Student: The target is a possible restriction system protein from Pararhodospirillum photometricum: MPVDEAETRKRLMKMDPYAFEAHVVSFFEAEGVRAWVTKKSNDMGVDGFVDGPDGLIVIQCKRYALDNLVGAPEVQQFKGVIEENEALKGYIVTTSYFSTPAQASAAKSDRVVLVDGDELIRWHREERVTR

The starting binder is this nanobody: DVQLQASGGGSVQAGGSLRLSCVASQNISDADFMGWYRQVPGSQRERVALINDRGSSYAGSVEGRFTISRDNAKNSIYLQMNNLKPEDSAVYYCRAYLGRMYWGQGTQVTVSS

Backbone model:
């Protein structure tokens, strides 16, 4: 059965922030790697960790309304988070979209992965989500 | 601010054992994870072992030979290193995520053939 995209979007938008973070992390766990949501203290904007075979992956979640785009300043800040954690990669996962400047900023790094709402919906039918 | 004090390094012949200790300046039960990393000159730090509330994991090159453990009462983690090889020679660092990332100062392990 195809995934009902409209119903999936509605469900994602109804999740409280912790439930959303746990849901995002669960896609990585389904790949057979250890992954977890950060404990309540999140001073650096990291919402989850993945213990990947090649290194640490950090996850940041942005559960935004569709008209609230993730901008370039947020991507630039996240590059710093990746470096400070000495992470292999970082994922920004949003229910919304990334602005053109945000996409351009991320394209300058091989460590930043942007996951917009359309891709997040596609994850519900994919076997592998890591890139 | 959290400080991590690593110790227990030294020189040993191949096939020998060492036990590293890392003591934190505050309660580690709240850490998202802790771990041991190592670095040889000219290379990036590599993960050796990681421990969190759900268990531990290891780099493939050390699995079966190294064991990470945690003692919350002593605010410490340990790395038991058995059957050491010359390629295990490195500076070993402990690491902790307690609201943010912290690193210890490192302890040298030298394994001679």
């Amino acid at each position: 059965m195809p995934v009902d995209e409209a119903e999936t979007r509605k469900r994602l938008m109804k999740m409280d922030p912790y439930a959303f973070e746990a849901h995002v992390v669960s896609f990585f766990e389904a790949e057979g790697v250890r992954a977890w949501v950060t404990k309540k203290s999140n001073d650096m904007g990291v919402d989850g960790f993945v213990d990947g075979p090649d290194g640490l992956i950090v996850i940041q979640c942005k559960r935004y309304a569709l008209d609230n785009l993730v901008g370039a300043p947020e991507v630039q800040q996240f590059k710093g988070v990746i470096e400070e954690n000495e992470a292999l990669k970082g994922y920004i996962v949003t229910t919304s979209y990334f602005s053109t400047p945000a996409q351009a900023s991320a394209a300058k790094s091989d460590r930043v992965v942007l996951v917009d709402g359309d891709e997040l919906i596609r994850w519900h039918r994919e076997e592998r989500v890591t890139r | 601010d959290v400080q991590l004090q690593a110790s227990g390094g030294g020189s040993v012949q191949a096939g020998g054992s060492l036990r590293l200790s890392c003591v934190a300046s505050q309660n580690i039960s709240d850490a998202d994870f802790m771990g041991w990393y190592r670095q040889v000159p000219g290379s990036q730090r590599e993960r050796v072992a990681l421990i969190n509330d759900r268990g531990s994991s290891y780099a493939g090159s050390v699995e079966g030979r190294f064991t990470i453990s945690r003692d919350n009462a002593k605010n410490s983690i340990y790395l038991q290193m058995n059957n050491l090889k010359p390629e295990d020679s490195a500076v070993y660092y402990c690491r902790a995520y307690l609201g943010r990332m912290y690193w210890g100062q490192g302890t040298q392990v030298t394994v001679s053939s």

Where do they meet?

Tutor: Target W36, F49, L56 and D51 lie on strands, R34 and K39 in loops, and E84, N85 and E86 around a helix end. Numbering is sequential along each chain, not an antibody scheme. Every structure and effect here is predicted, with no binding measured. The reference is the best design so far.

Student: The first mutant has A31->Y in CDR1 and L50->Q in CDR2. A31's backbone hydrogen-bonds to target K39, while L50 grazes R34, W36 and D51. Does it attach better?

Tutor: No, it is predicted to attach less well. Y31 keeps the backbone bond and Q50 bonds to D51, but binder D32 loses its backbone bond to W36. Either substitution could be responsible.

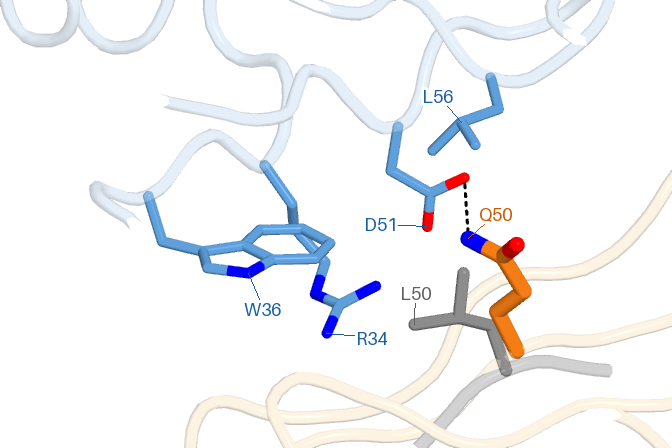
L50->Q near target R34, W36, D51 and L56, with the old side chain gray, the new orange and target residues blue. Each close-up shows one of several predicted models, with close polar atoms joined by dashes; the discussion ignores those that don't recur across predictions.

Student: D30 in CDR1 brushes target K39, and G55 in CDR2 makes a backbone bond to R34. Is D30->N with G55->L enhancing, neutral or detrimental?

Tutor: Strongly detrimental in the prediction, with no reliable placement of the binder. Glycine may permit a backbone shape that leucine resists, but the substitutions aren't separated.

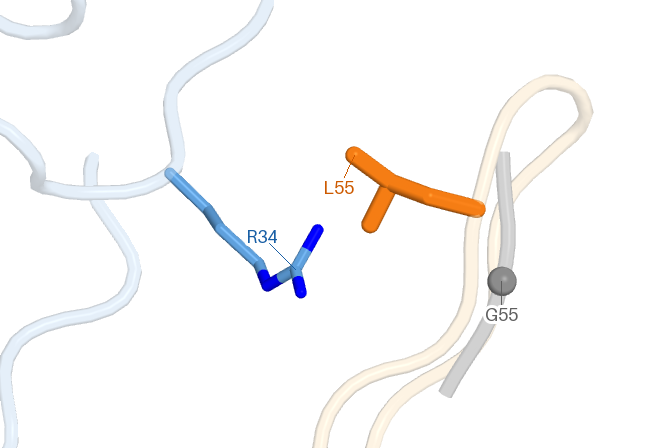
G55->L beside target R34.

Student: S29's backbone bonds to target K39, and M101 in CDR3 rests against N85. Is S29->Q with M101->H worse than the reference?

Tutor: Yes, it is predicted to be worse. Q29 keeps its bond, and H101 lies against E84 and bonds to its backbone. These contacts don't explain the decline.

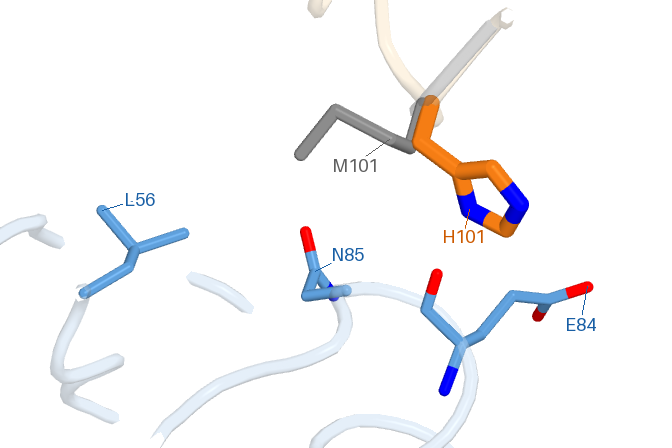
M101->H near target L56, E84 and N85.

Student: R95 in CDR3 bonds to the backbone of target N85. Would R95->I improve our hit?

Tutor: No, it is modelled as a lateral change, so the reference stays. I95 makes no lasting contact, binder D32 loses its W36 bond, and framework R47 gains one to target G52. The arginine seems dispensable in this design.

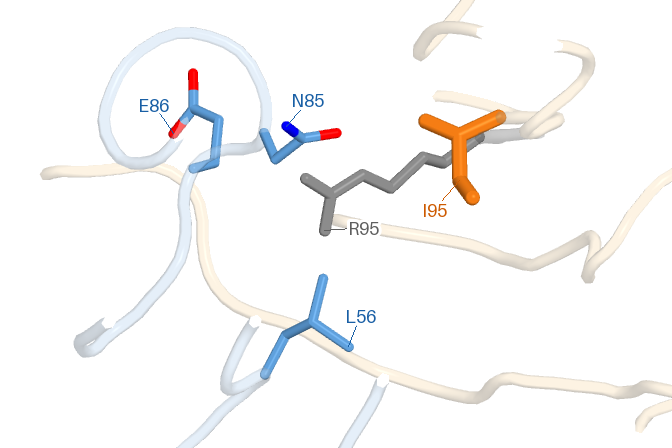
R95->I near target L56, N85 and E86.

Student: In CDR1, D32 bonds to target W36 and K39 and touches T38 and F49, while F33 sits against W36, F49 and L56. After D32->L and F33->I, is attachment better?

Tutor: No, predicted attachment is far poorer, with no dependable pose. Leucine's side chain cannot hydrogen-bond, and isoleucine lacks a ring to cover that hydrophobic patch. Either loss might matter.

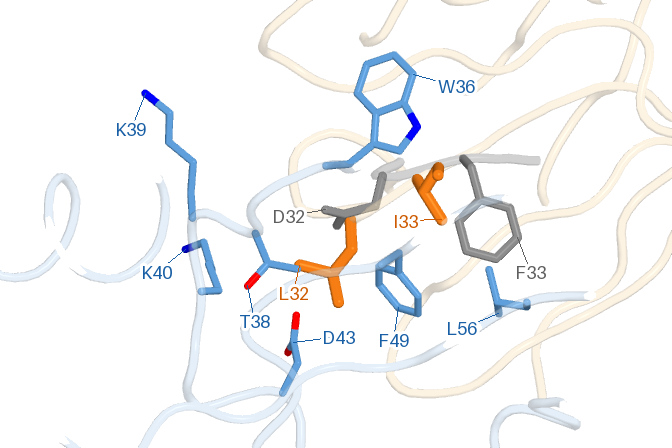
D32->L and F33->I near target W36, K39, F49 and L56.

Student: How would you classify F33->G with R95->N, replacing that ring and the arginine that bonds to target N85?

Tutor: As strongly detrimental, computationally; the complex has no trustworthy arrangement. Since R95->I is tolerated, losing the ring is the likelier cause, though asparagine isn't tested alone.

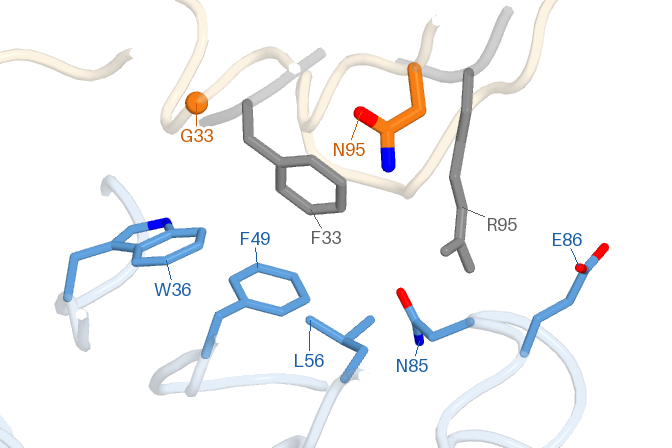
F33->G and R95->N near target W36, F49, L56 and N85.

Student: Is G55->Q alone, at the glycine whose backbone bonds to target R34, worse than the reference?

Tutor: Yes, the prediction is worse. Q55 bonds to and lies against R34, but binder R54 loses a salt bridge to target E29, and binder R70 nears the like-charged K39. A side chain here may shift the loop, which would also fit the leucine mutant.

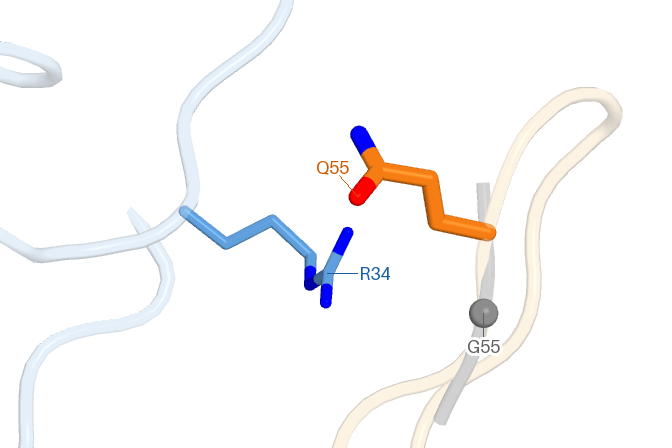
G55->Q beside target R34.

Student: Y97 in CDR3 leans on target F49. Would swapping in Y97->R improve our hit?

Tutor: Yes, a predicted improvement, and it becomes the reference. R97 still touches F49, adds a salt bridge to D43, and bonds to D43's backbone and N85. Its long stem and charged tip seem to suit an aromatic surface with polar edges, outweighing the lost A31–K39 and R45–E86 links between binder and target.

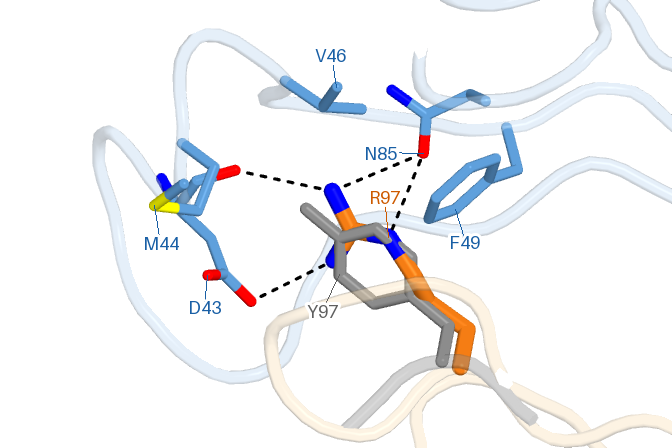
Y97->R among target D43, M44, V46, F49 and N85.

Student: N52 in CDR2 bonds to target R34, and G99 in CDR3 skims D43 and M44. With N52->L and G99->R, does the binder attach better?

Tutor: Yes, it is expected to, and both carry forward. L52 nestles against R34 and W36, while R99 lies on M44 and bonds to S41's backbone. Binder D30 and D32 also gain bonds to target N42. More buried surface probably helps, though neither substitution can claim the credit alone.

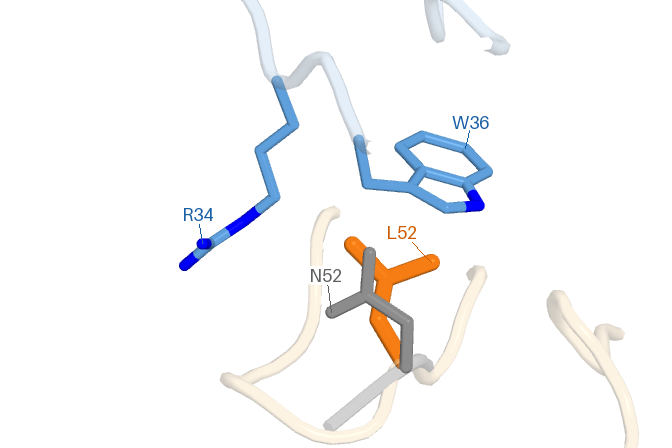
N52->L beside target R34 and W36.

Student: D32 now bonds to target W36, K39 and N42, and R95 engages N85 and E86. How do you classify D32->Q with R95->Q?

Tutor: Detrimental, by prediction. Q32 keeps the K39 bond and adds one to D43, but loses those to W36 and N42, while Q95 has no stable partner. Aspartate's shorter reach may fit better, or R95's salt bridge to E86 may now matter.

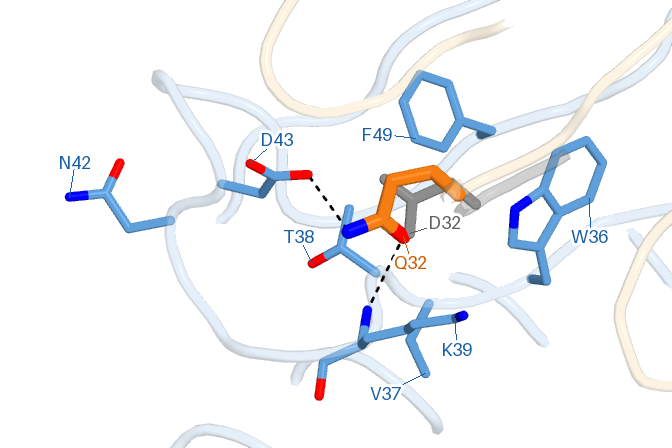
D32->Q near target W36, T38, K39, N42, D43 and F49.

Student: The backbones of D30 and CDR2's S56 bond to target N42 and R34, respectively. Is D30->G with S56->N worse?

Tutor: Yes, it is computed to be worse. G30 keeps its bond, but N56 loses steady contact. That loss, or a floppier CDR1, could account for it.

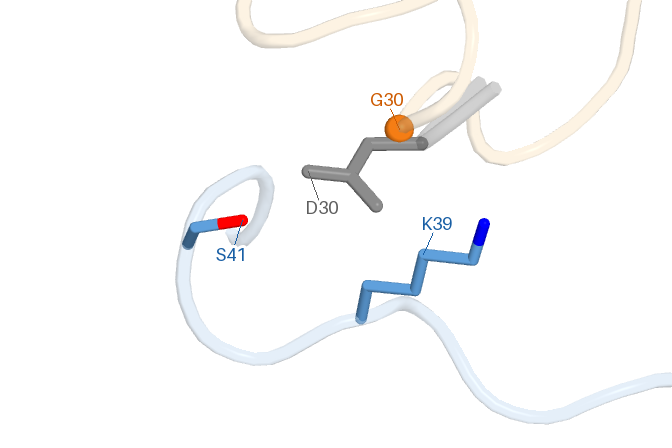
D30->G near target K39 and S41.

Student: R97 touches target F49 and bonds to N42 and N85. Would reverting with R97->Y improve our hit?

Tutor: No, a predicted setback. Tyrosine contacts F49 and N42 but misses N85, and binder D30 and D32 lose their N42 bonds. Arginine is favored in both backgrounds, probably for its polar reach.

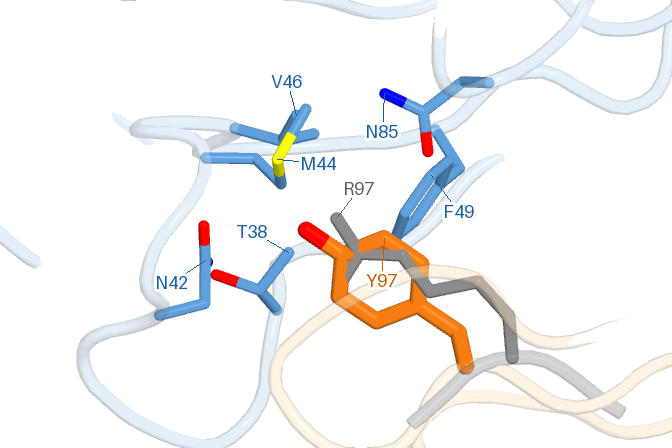
R97->Y among target N42, M44, V46, F49 and N85.

Student: A31's backbone bonds to target K39, and R54 in CDR2 just grazes R34. After A31->F and R54->D, is attachment better?

Tutor: Yes, in the model, and this becomes the reference. D54 forms a salt bridge with R34, F31 keeps the backbone bond, and binder R97 bridges to D43 again, although D30 and D32 let go of N42. Replacing a like charge with an opposite one beside R34 is a plausible cause, but the ring's contribution isn't isolated.

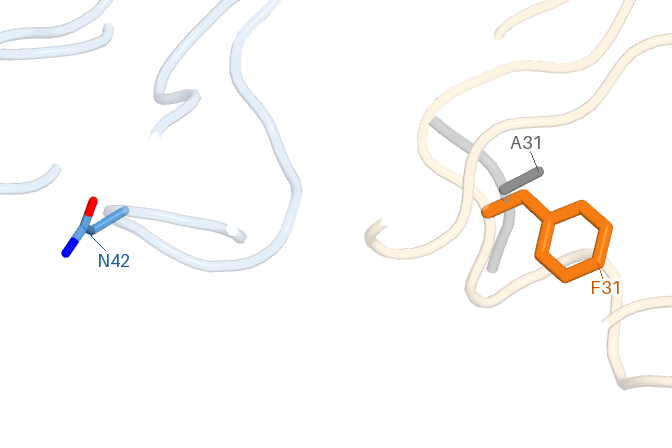
A31->F near target N42.

Student: R99 lies on target M44, and M101 on F49 and N85. Is R99->G with M101->L enhancing, neutral or detrimental?

Tutor: The predicted effect is detrimental. G99 hardly reaches M44, and L101 touches N85 and E86 but leaves F49. Long, flexible side chains may cover this surface better, though the two effects are entangled.

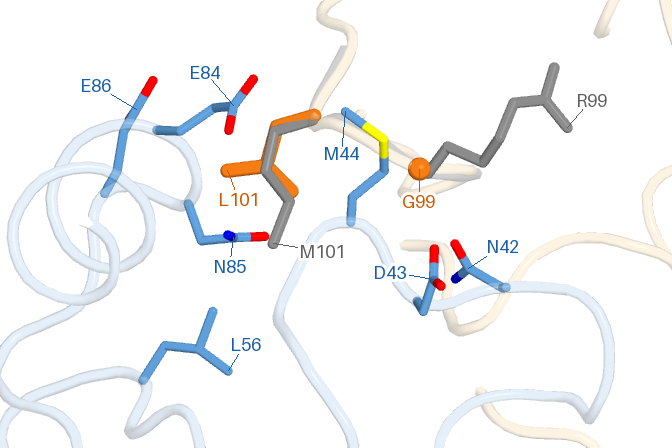
R99->G and M101->L near target M44, E84, N85 and E86.

Student: F31 bonds to target K39 through its backbone. Is F31->R worse than the reference?

Tutor: Yes, far worse in the prediction, which finds no convincing pose. Alanine, tyrosine and phenylalanine can all make that bond, so I suspect repulsion between arginine and K39.

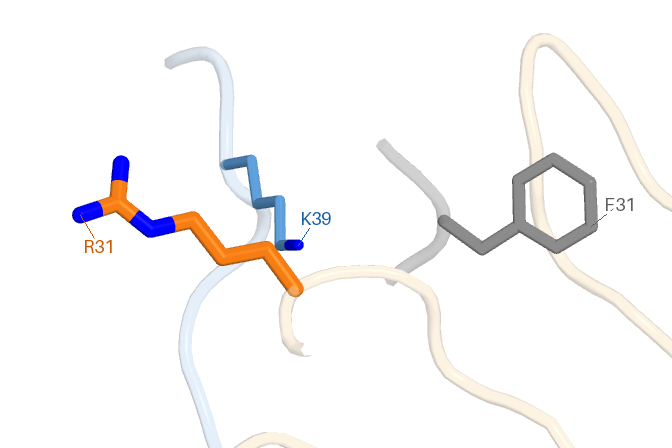
F31->R laid onto the reference pose, beside target K39.

Student: D32 bonds to target W36 and K39 but sits near the like-charged D43, and R95 engages N85 and E86. Would D32->L with R95->L improve our hit?

Tutor: No, a large predicted setback, with no settled pose. Both mutants containing L32 behave this way, whereas Q32 keeps a pose. That suggests position 32 needs polarity, although it never changes alone.

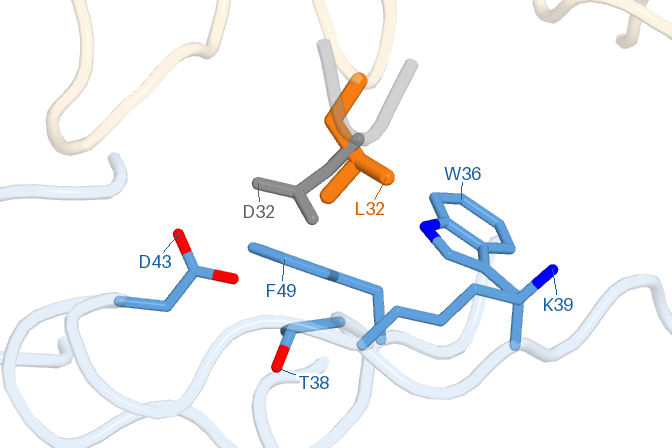
D32->L near target W36, T38, K39, D43 and F49.

Student: Which design is best overall?

Tutor: The one carrying A31->F, N52->L, R54->D, Y97->R and G99->R, which is predicted to bind far better than the start, with a confidently modelled interface: DVQLQASGGGSVQAGGSLRLSCVASQNISDFDFMGWYRQVPGSQRERVALILDDGSSYAGSVEGRFTISRDNAKNSIYLQMNNLKPEDSAVYYCRARLRRMYWGQGTQVTVSS

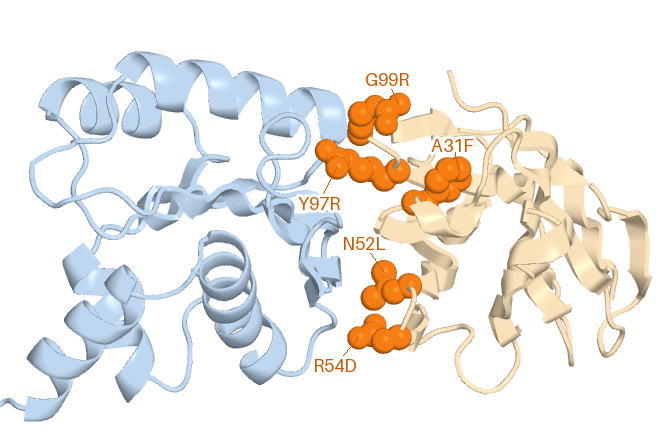
The final complex, with the target pale blue, the binder pale orange and side chains differing from the start as orange spheres.

Student: What does this target want from a binder?

Tutor: The predictions favor an aromatic F33 on target W36, F49 and L56, beside a short, polar D32 that bonds to the K39 backbone. Around target R34 they favor hydrophobic L52, acidic D54 and an unchanged G55, while binder D53 pairs with K39 and R47 with D51. In CDR3 they favor arginine at 97, spanning target F49, D43 and N85, with long side chains at 99 and 101 covering M44 and F49, and R100 pairing with E84.

They disfavor arginine at 31 and glutamine at 55. With less certainty, because those substitutions come in pairs, they also warn against leucine at 32 and losing the ring at 33. An extra hydrogen bond alone does not ensure better predicted binding.